The target is Luminal-binding protein 3-like, from Viridiplantae.

Target sequence: MVKEAEMFAEEDKKIKESINAKNRFENYVYNMKSTINDKDKLADKIESDDKEMMESALKEAMEWLDDNQKAEKEDFDEKLKELEQVCNPIIKKVYDKSGGARSPSESDDDDDNIHEL

Starting binder: HKKKKKKKKKLRRRIERLERMLSTLNNMFFNLLIKILSGDATEKTRKRAHRVAKMIDRVEARLERAQQ

Modelled complex:
């Protein structure tokens, strides 16, 4: 009885972890896809080659998700990592090109915040 | 033999920590960037995005060195 209860609790934890990992993966995929196709967000700010690369990776991720709805946490985490390795550098590149240097005075805040006031 | 195995395990754990940190920072950064581009950003949001971008650069440099 106690041993069986511990086994069910362990299995229930594994299922919850898988659902949480699936949700993180789905959220990333759909939020990224929505953002790079929204003209008010990033659609017009991504170079065409970079956007094509992101769209290809997102399409592959969505197809995998359709076929793997009941995958384990480790499977979702691995797929998310693969997708992040493609998309995250491109997002950073967009920021760097559009205004990363637009706030150089803000980097000085780290030094001067104490004695300017 | 034992010394080499311990050193390799320590390096692998360092890489894993850096990768988790980088994943977290990139997720934070993406959300901040969306606010900036949507026009919903305060000056505090812009400063935070700049700081997170710099942290990402530092973590990436450390990760690159660790993987050499």
């Amino acid at each position: 009885m106690v041993k069986e209860a511990e086994m069910f609790a362990e299995e229930d934890k594994k299922i919850k972890e898988s659902i949480n990992a699936k949700n993180r993966f789905e959220n990333y995929v759909y939020n990224m896809k929505s953002t790079i196709n929204d003209k008010d967000k990033l659609a017009d700010k991504i170079e065409s080659d970079d956007k094509e690369m992101m769209e290809s990776a997102l399409k592959e991720a969505m197809e995998w998700l359709d076929d793997n709805q009941k995958a384990e946490k480790e499977d979702f985490d691995e797929k998310l990592k693969e997708l992040e390795q493609v998309c995250n550098p491109i997002i950073k590149k967009v920021y760097d090109k559009s205004g990363g240097a637009r706030s150089p005075s803000e980097s000085d805040d780290d030094d001067d915040n104490i004695h300017e006031l | 033999h034992k010394k080499k195995k311990k050193k390799k395990k320590k390096l692998r754990r360092r890489i894993e920590r850096l990768e988790r940190m980088l994943s977290t920072l990139n997720n934070m950064f993406f959300n901040l960037l969306i606010k900036i581009l949507s026009g919903d950003a305060t000056e505090k949001t812009r400063k935070r995005a700049h700081r997170v971008a710099k942290m990402i650069d530092r973590v990436e440099a450390r990760l690159e060195r660790a993987q050499q």

Every structure and binding outcome here comes from prediction, not measurement.

Is Phe29→Ala + Ala49→Val + His50→Trp predicted to improve on the parent, the best design so far? No, it is a setback, with no reliable pose. In the parent, Phe29 on the binder's first helix rests against target Lys92 and Tyr95, while Ala49 and His50 on the second only graze Tyr95. Losing the ring may hurt, as may the added bulk nearby, but this step cannot separate the two.

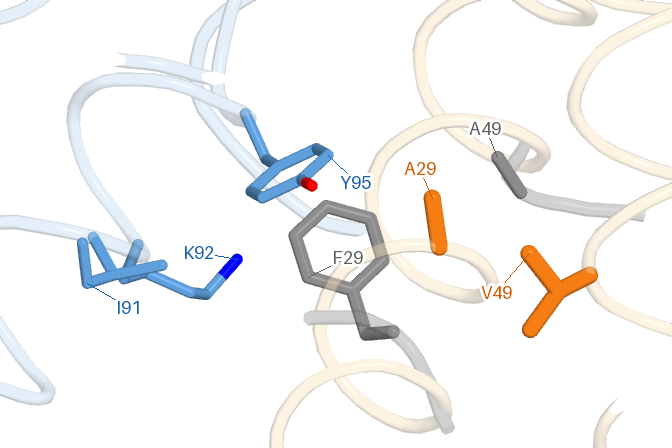
Phe29→Ala and Ala49→Val near target Ile91, Lys92 and Tyr95, with old side chains gray, new ones orange and target residues blue. Each close-up shows one of several predicted models, with close polar atoms joined by dashes; the discussion ignores those that don't recur across predictions.

Is the Ile56→Glu variant predicted to be the better binder? No, it is predicted worse and has no dependable pose. Ile56, on the second helix, only brushes target Lys92. Glutamate might seem a natural partner for lysine, so this contact does not explain the loss; perhaps isoleucine helps hold the binder's helices together.

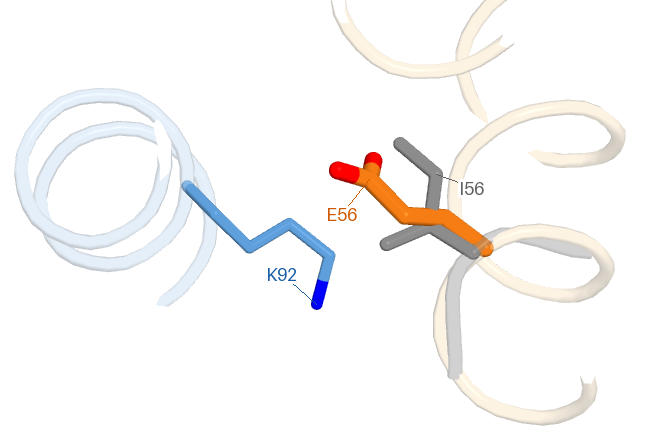
Ile56→Glu near target Lys92, with the variant overlaid on the parent's pose.

Does Glu19→Asn strengthen or weaken the modelled complex? It strengthens it, and the variant becomes the parent. The first helix gives up a salt bridge to target Lys81, and Asn19 finds no lasting partner. Elsewhere, binder Ile56 settles against target Lys92, while binder Asp57 comes close to the like-charged target Asp96. These contacts offer no clear reason for the gain, but the bridge appears dispensable.

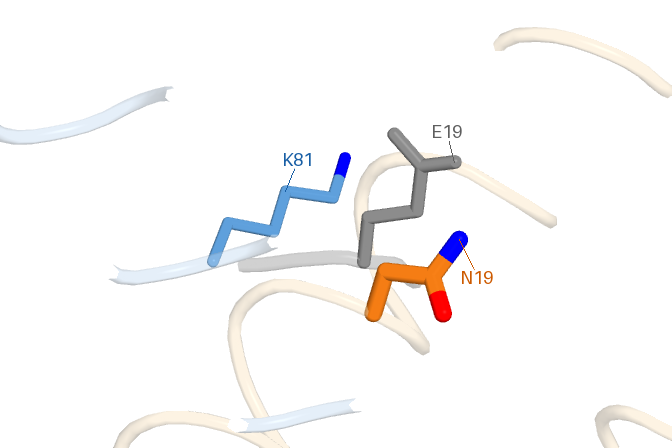
Glu19→Asn beside target Lys81.

Is Asn26→Tyr + Ser38→Arg + His50→Arg expected to improve on the parent? Yes, and all three replacements are carried forward. On the first helix, Tyr26 meets target Asn88 as asparagine did, but with a broader side chain, and position 38 trades a faint contact with target Lys41 for one with Asp40. Arg50 only skims target Tyr95 and Ser103, where histidine lay against Ser103.

The pose also moves: binder Phe29 gains target Ile91 and Leu33 gains Val94, while contacts with target Tyr28, Asn31 and Lys41 lapse. Better nonpolar packing may be the reason, though this step credits no single replacement.

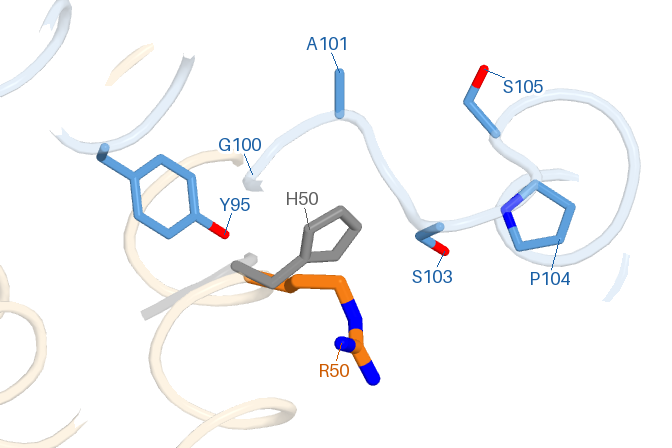
His50→Arg near target Tyr95, Ala101 and Ser103.

Is Ser23→His + Phe30→Lys + Ile56→Phe predicted to bind better? No, far worse, and its placement is uncertain. In the parent, Ser23 hydrogen-bonds to target Glu84, Phe30 nestles among target Asn31, Met32, Thr35 and Ile91, and Ile56 lightly touches target Lys92. A charge at the largely nonpolar site of Phe30 is a plausible cost, but either other replacement could contribute.

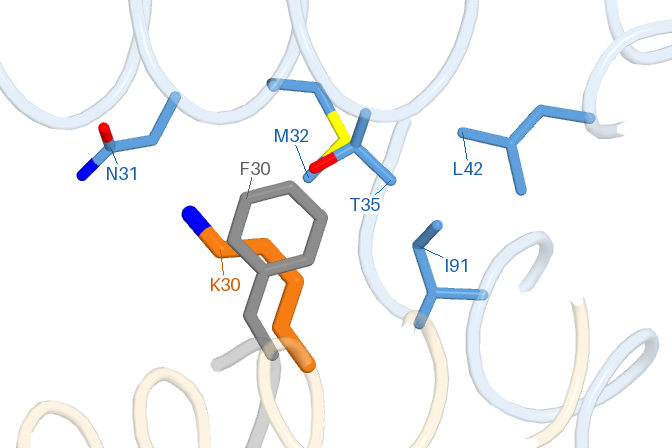
Phe30→Lys among target Asn31, Met32, Thr35 and Ile91.

Does Tyr26→Phe + Phe29→Trp + Leu33→Val strengthen or weaken predicted binding? It weakens it greatly. All three lie on the first helix, and the pose shifts. Phe26 stays on target Asn88 without the hydroxyl, Trp29 adds target Lys92 to Ile91 and Tyr95, and the shorter Val33 keeps target Tyr95 but loses Val94. The binder may fit this surface less closely, although the responsible replacement is unknown.

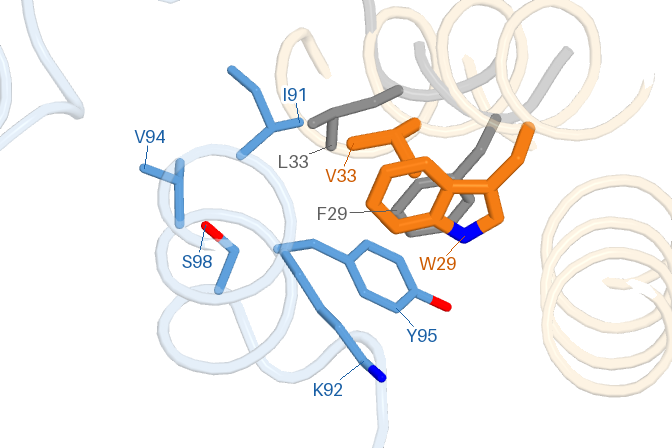
Phe29→Trp and Leu33→Val against target Ile91, Lys92, Val94 and Tyr95.

Is Tyr26→Glu predicted to improve on the parent? No, it is a large setback, leaving no trustworthy pose. The ring that lay on target Asn88 gives way to a smaller, charged group. Lost packing is a likely cause, and the acidic target Glu84, a helical turn from Asn88, may add repulsion.

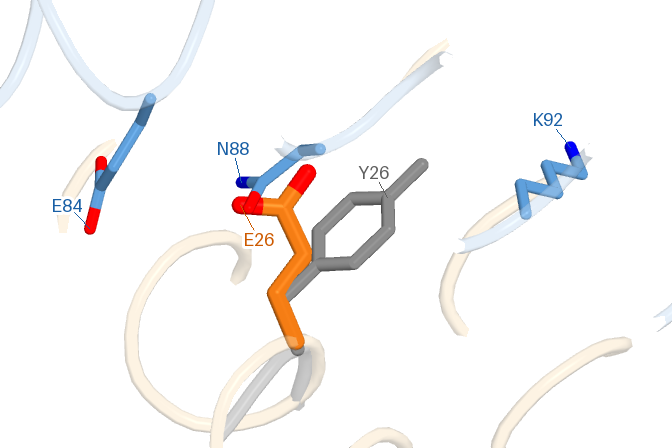
Tyr26→Glu near target Glu84, Asn88 and Lys92, with the variant overlaid on the parent's pose.

Is the Phe29→Arg variant expected to be the better binder? No, it is expected to be much worse and cannot be placed reliably. Phe29 covers target Ile91 and Tyr95. Arginine probably suits this nonpolar patch poorly, especially with the positive target Lys92 next door.

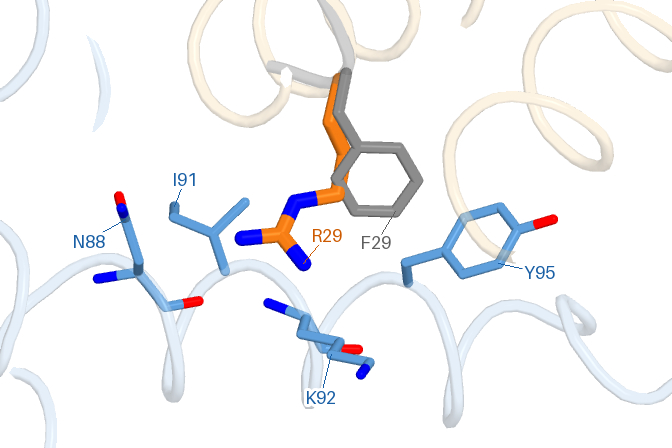
Phe29→Arg near target Ile91, Lys92 and Tyr95, with the variant overlaid on the parent's pose.

Does Arg20→Tyr + Ile36→Gln + Glu60→Gln strengthen or weaken the computed complex? It does neither, so the parent stays. Position 20 loses its slight contact with target Arg24, position 36 still grazes target Tyr95, and neutral Gln60 gives up the salt bridge to target Lys92. As the pose shifts, binder Ser23 loses its hydrogen bond, but binder Phe30, Leu37 and Ala53 pick up target Tyr28, Lys41 and Lys92, respectively. Gains and losses may cancel.

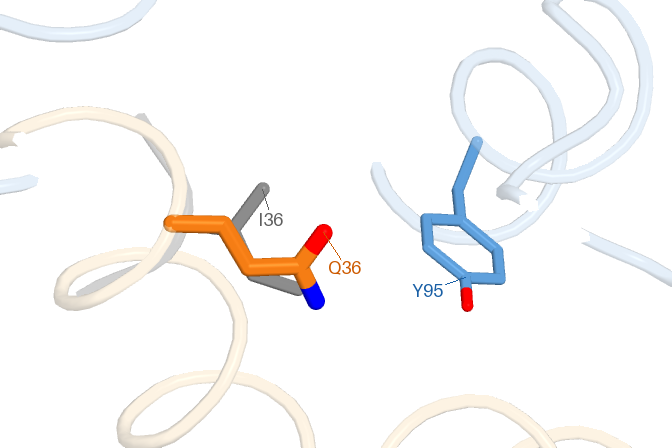
Ile36→Gln beside target Tyr95, with the parent overlaid on the new pose.

Is Tyr26→Asn predicted to improve on the parent? No, it falls far behind, with no credible pose. Asparagine touched target Asn88 in the starting design, yet restoring it now is costly. The current arrangement seems to depend on tyrosine's broader contact there, which suggests that a residue's value depends on its neighbors.

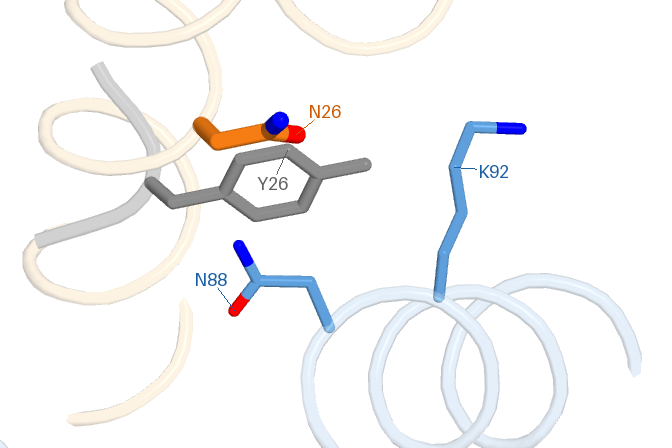
Tyr26→Asn near target Asn88 and Lys92.

Is Arg20→Asp + Tyr26→Ser + Lys54→Arg predicted to bind better? No, far worse, and the pose is unresolved. In the parent, Arg20 brushes target Arg24, Tyr26 lies on target Asn88, and Lys54 on the second helix forms a salt bridge with target Asp112. Given the single replacements at position 26, removing the ring is the leading suspect.

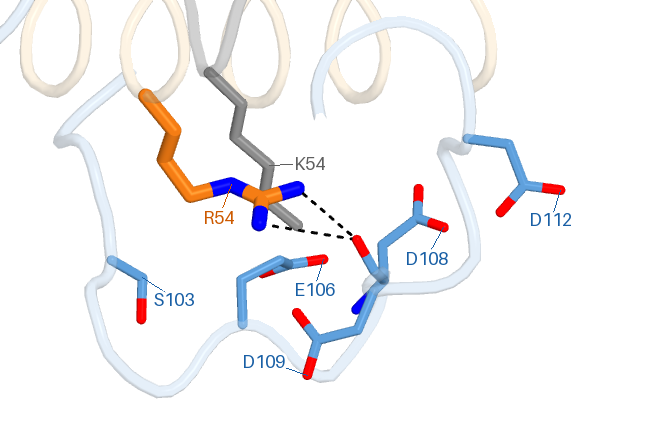
Lys54→Arg near target Asp108, Asp109 and Asp112.

Does Lys54→Arg alone strengthen or weaken the modelled complex? It does neither, and lysine is retained. Arginine leaves target Asp112 and leans on target Pro104 instead. The salt bridge thus seems replaceable, and the previous step's loss more likely comes from position 20 or 26.

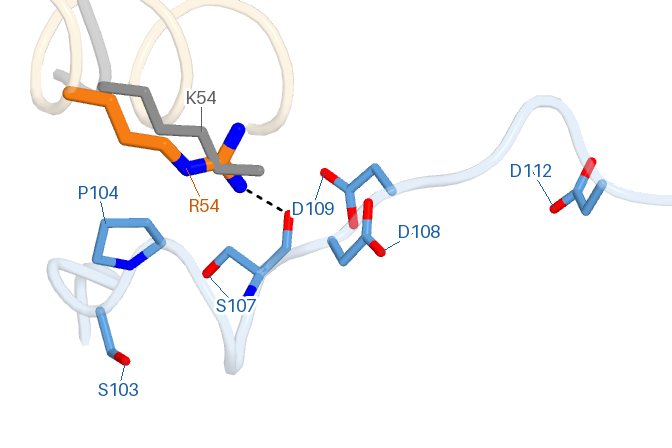
Lys54→Arg near target Pro104 and Asp112.

Is Tyr26→Glu + Ala49→Ser + Glu60→Pro expected to improve on the parent? No, it is a major setback, without a dependable pose. Tyr26→Glu, which removes the ring from target Asn88, was already very costly alone. Ser49 alters a marginal contact with target Tyr95, while Pro60 cannot pair with target Lys92 and may disrupt the second helix.

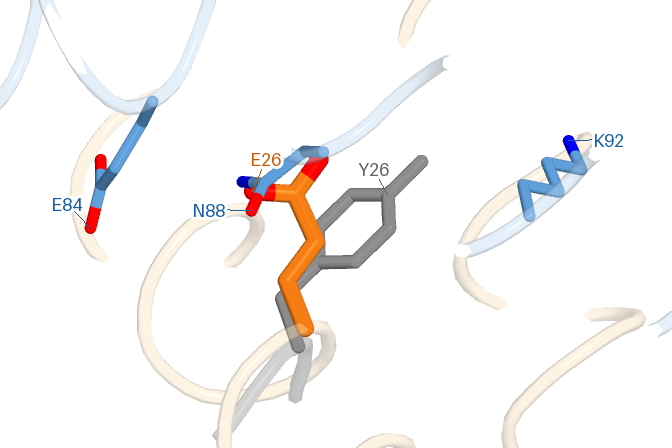
Tyr26→Glu near target Glu84, Asn88 and Lys92, with this variant overlaid on the parent's pose.

Is Tyr26→His + Leu33→Ala + Glu60→Gln predicted to be the better binder? No, it is predicted much worse. His26 still meets target Asn88, but Ala33 leaves target Val94 and Tyr95 and only just reaches Ile91. Gln60 drops the bridge to target Lys92. In the shifted pose, binder Phe30 slips off target Thr35 and Ile91 onto Tyr28, and a new salt bridge from binder Arg51 to target Asp112 does not make up the deficit. Since Gln60 was tolerated in another combination, the smaller side chains at 26 and 33 are likelier causes.

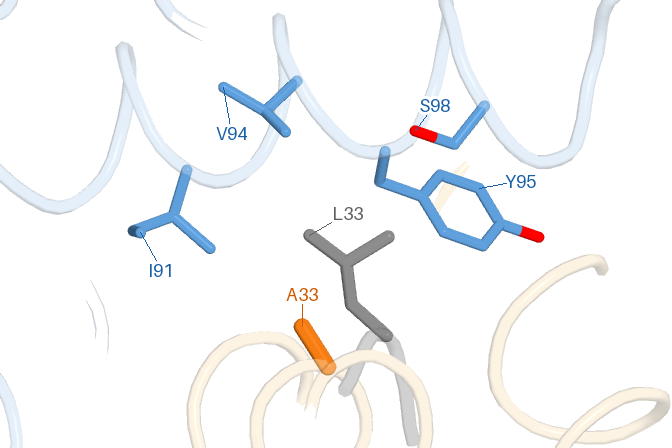
Leu33→Ala facing target Ile91, Val94 and Tyr95.

Does Leu37→Met strengthen or weaken predicted binding? It does neither, so leucine stays. Late in the first helix, Leu37 contacts Leu42 and Lys45 in a target loop. Methionine keeps Leu42 and exchanges Lys45 for Val94 and Ser98, while binder Ile34 loses target Thr35. One nonpolar side chain appears to serve as well as the other.

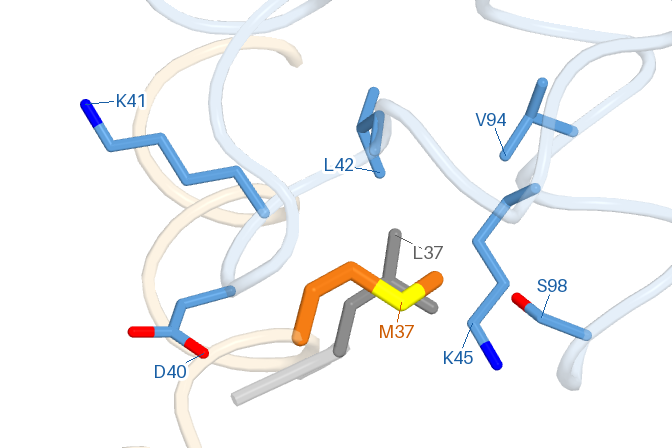
Leu37→Met among target Leu42, Lys45, Val94 and Ser98.

Is Phe30→Ile predicted to improve on the parent? Yes, by a large margin, and the replacement is kept. Phenylalanine touched target Asn31, Met32, Thr35 and Ile91, whereas isoleucine contacts only Ile91. Binder Ile34 moves from target Thr35 to Leu42, which binder Leu37 releases, and binder Glu16 approaches the like-charged target Asp77. A compact nonpolar side chain may let the helix seat better, though the contacts alone do not account for so large a gain.

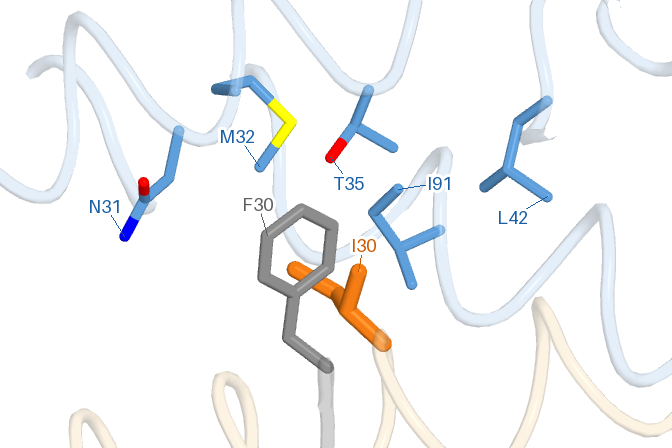
Phe30→Ile among target Asn31, Met32, Thr35, Leu42 and Ile91.

This variant is the best overall, with a confidently modelled interface and predicted binding far better than the starting design's. It carries Glu19→Asn + Asn26→Tyr + Phe30→Ile + Ser38→Arg + His50→Arg.

Final binder: HKKKKKKKKKLRRRIERLNRMLSTLYNMFINLLIKILRGDATEKTRKRARRVAKMIDRVEARLERAQQ

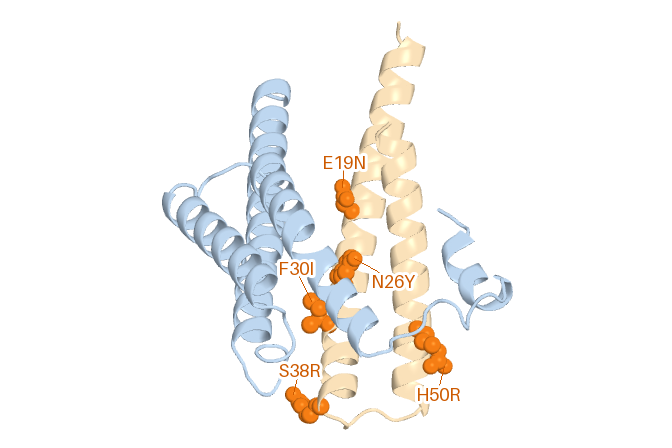
The whole final complex, with the target pale blue, the binder pale orange and side chains that differ from the start as orange spheres.

What does this target want from a binder? The predictions favor a mostly nonpolar face along the first helix: tyrosine at 26 on target Asn88, phenylalanine at 29 on target Ile91 and Tyr95, the compact isoleucine at 30 on target Ile91, and leucine at 33 reaching target Leu42, Val94 and Tyr95. Binder Ile34 and Leu37 extend this face to the target loop at Lys41, Leu42 and Lys45, and methionine is tolerated at 37.

Polar contacts surround this core, including binder Ser23 with target Glu84, binder Arg38 with the backbone of target Asp40, and binder Asp57 and Glu60 with target Lys92. The salt bridges tested from positions 19, 54 and 60 appear expendable. The predictions argue against glutamate or asparagine in place of Tyr26, arginine at 29 and glutamate at 56. They also caution against lysine at 30 and smaller side chains at 33, though those replacements appear only in combinations.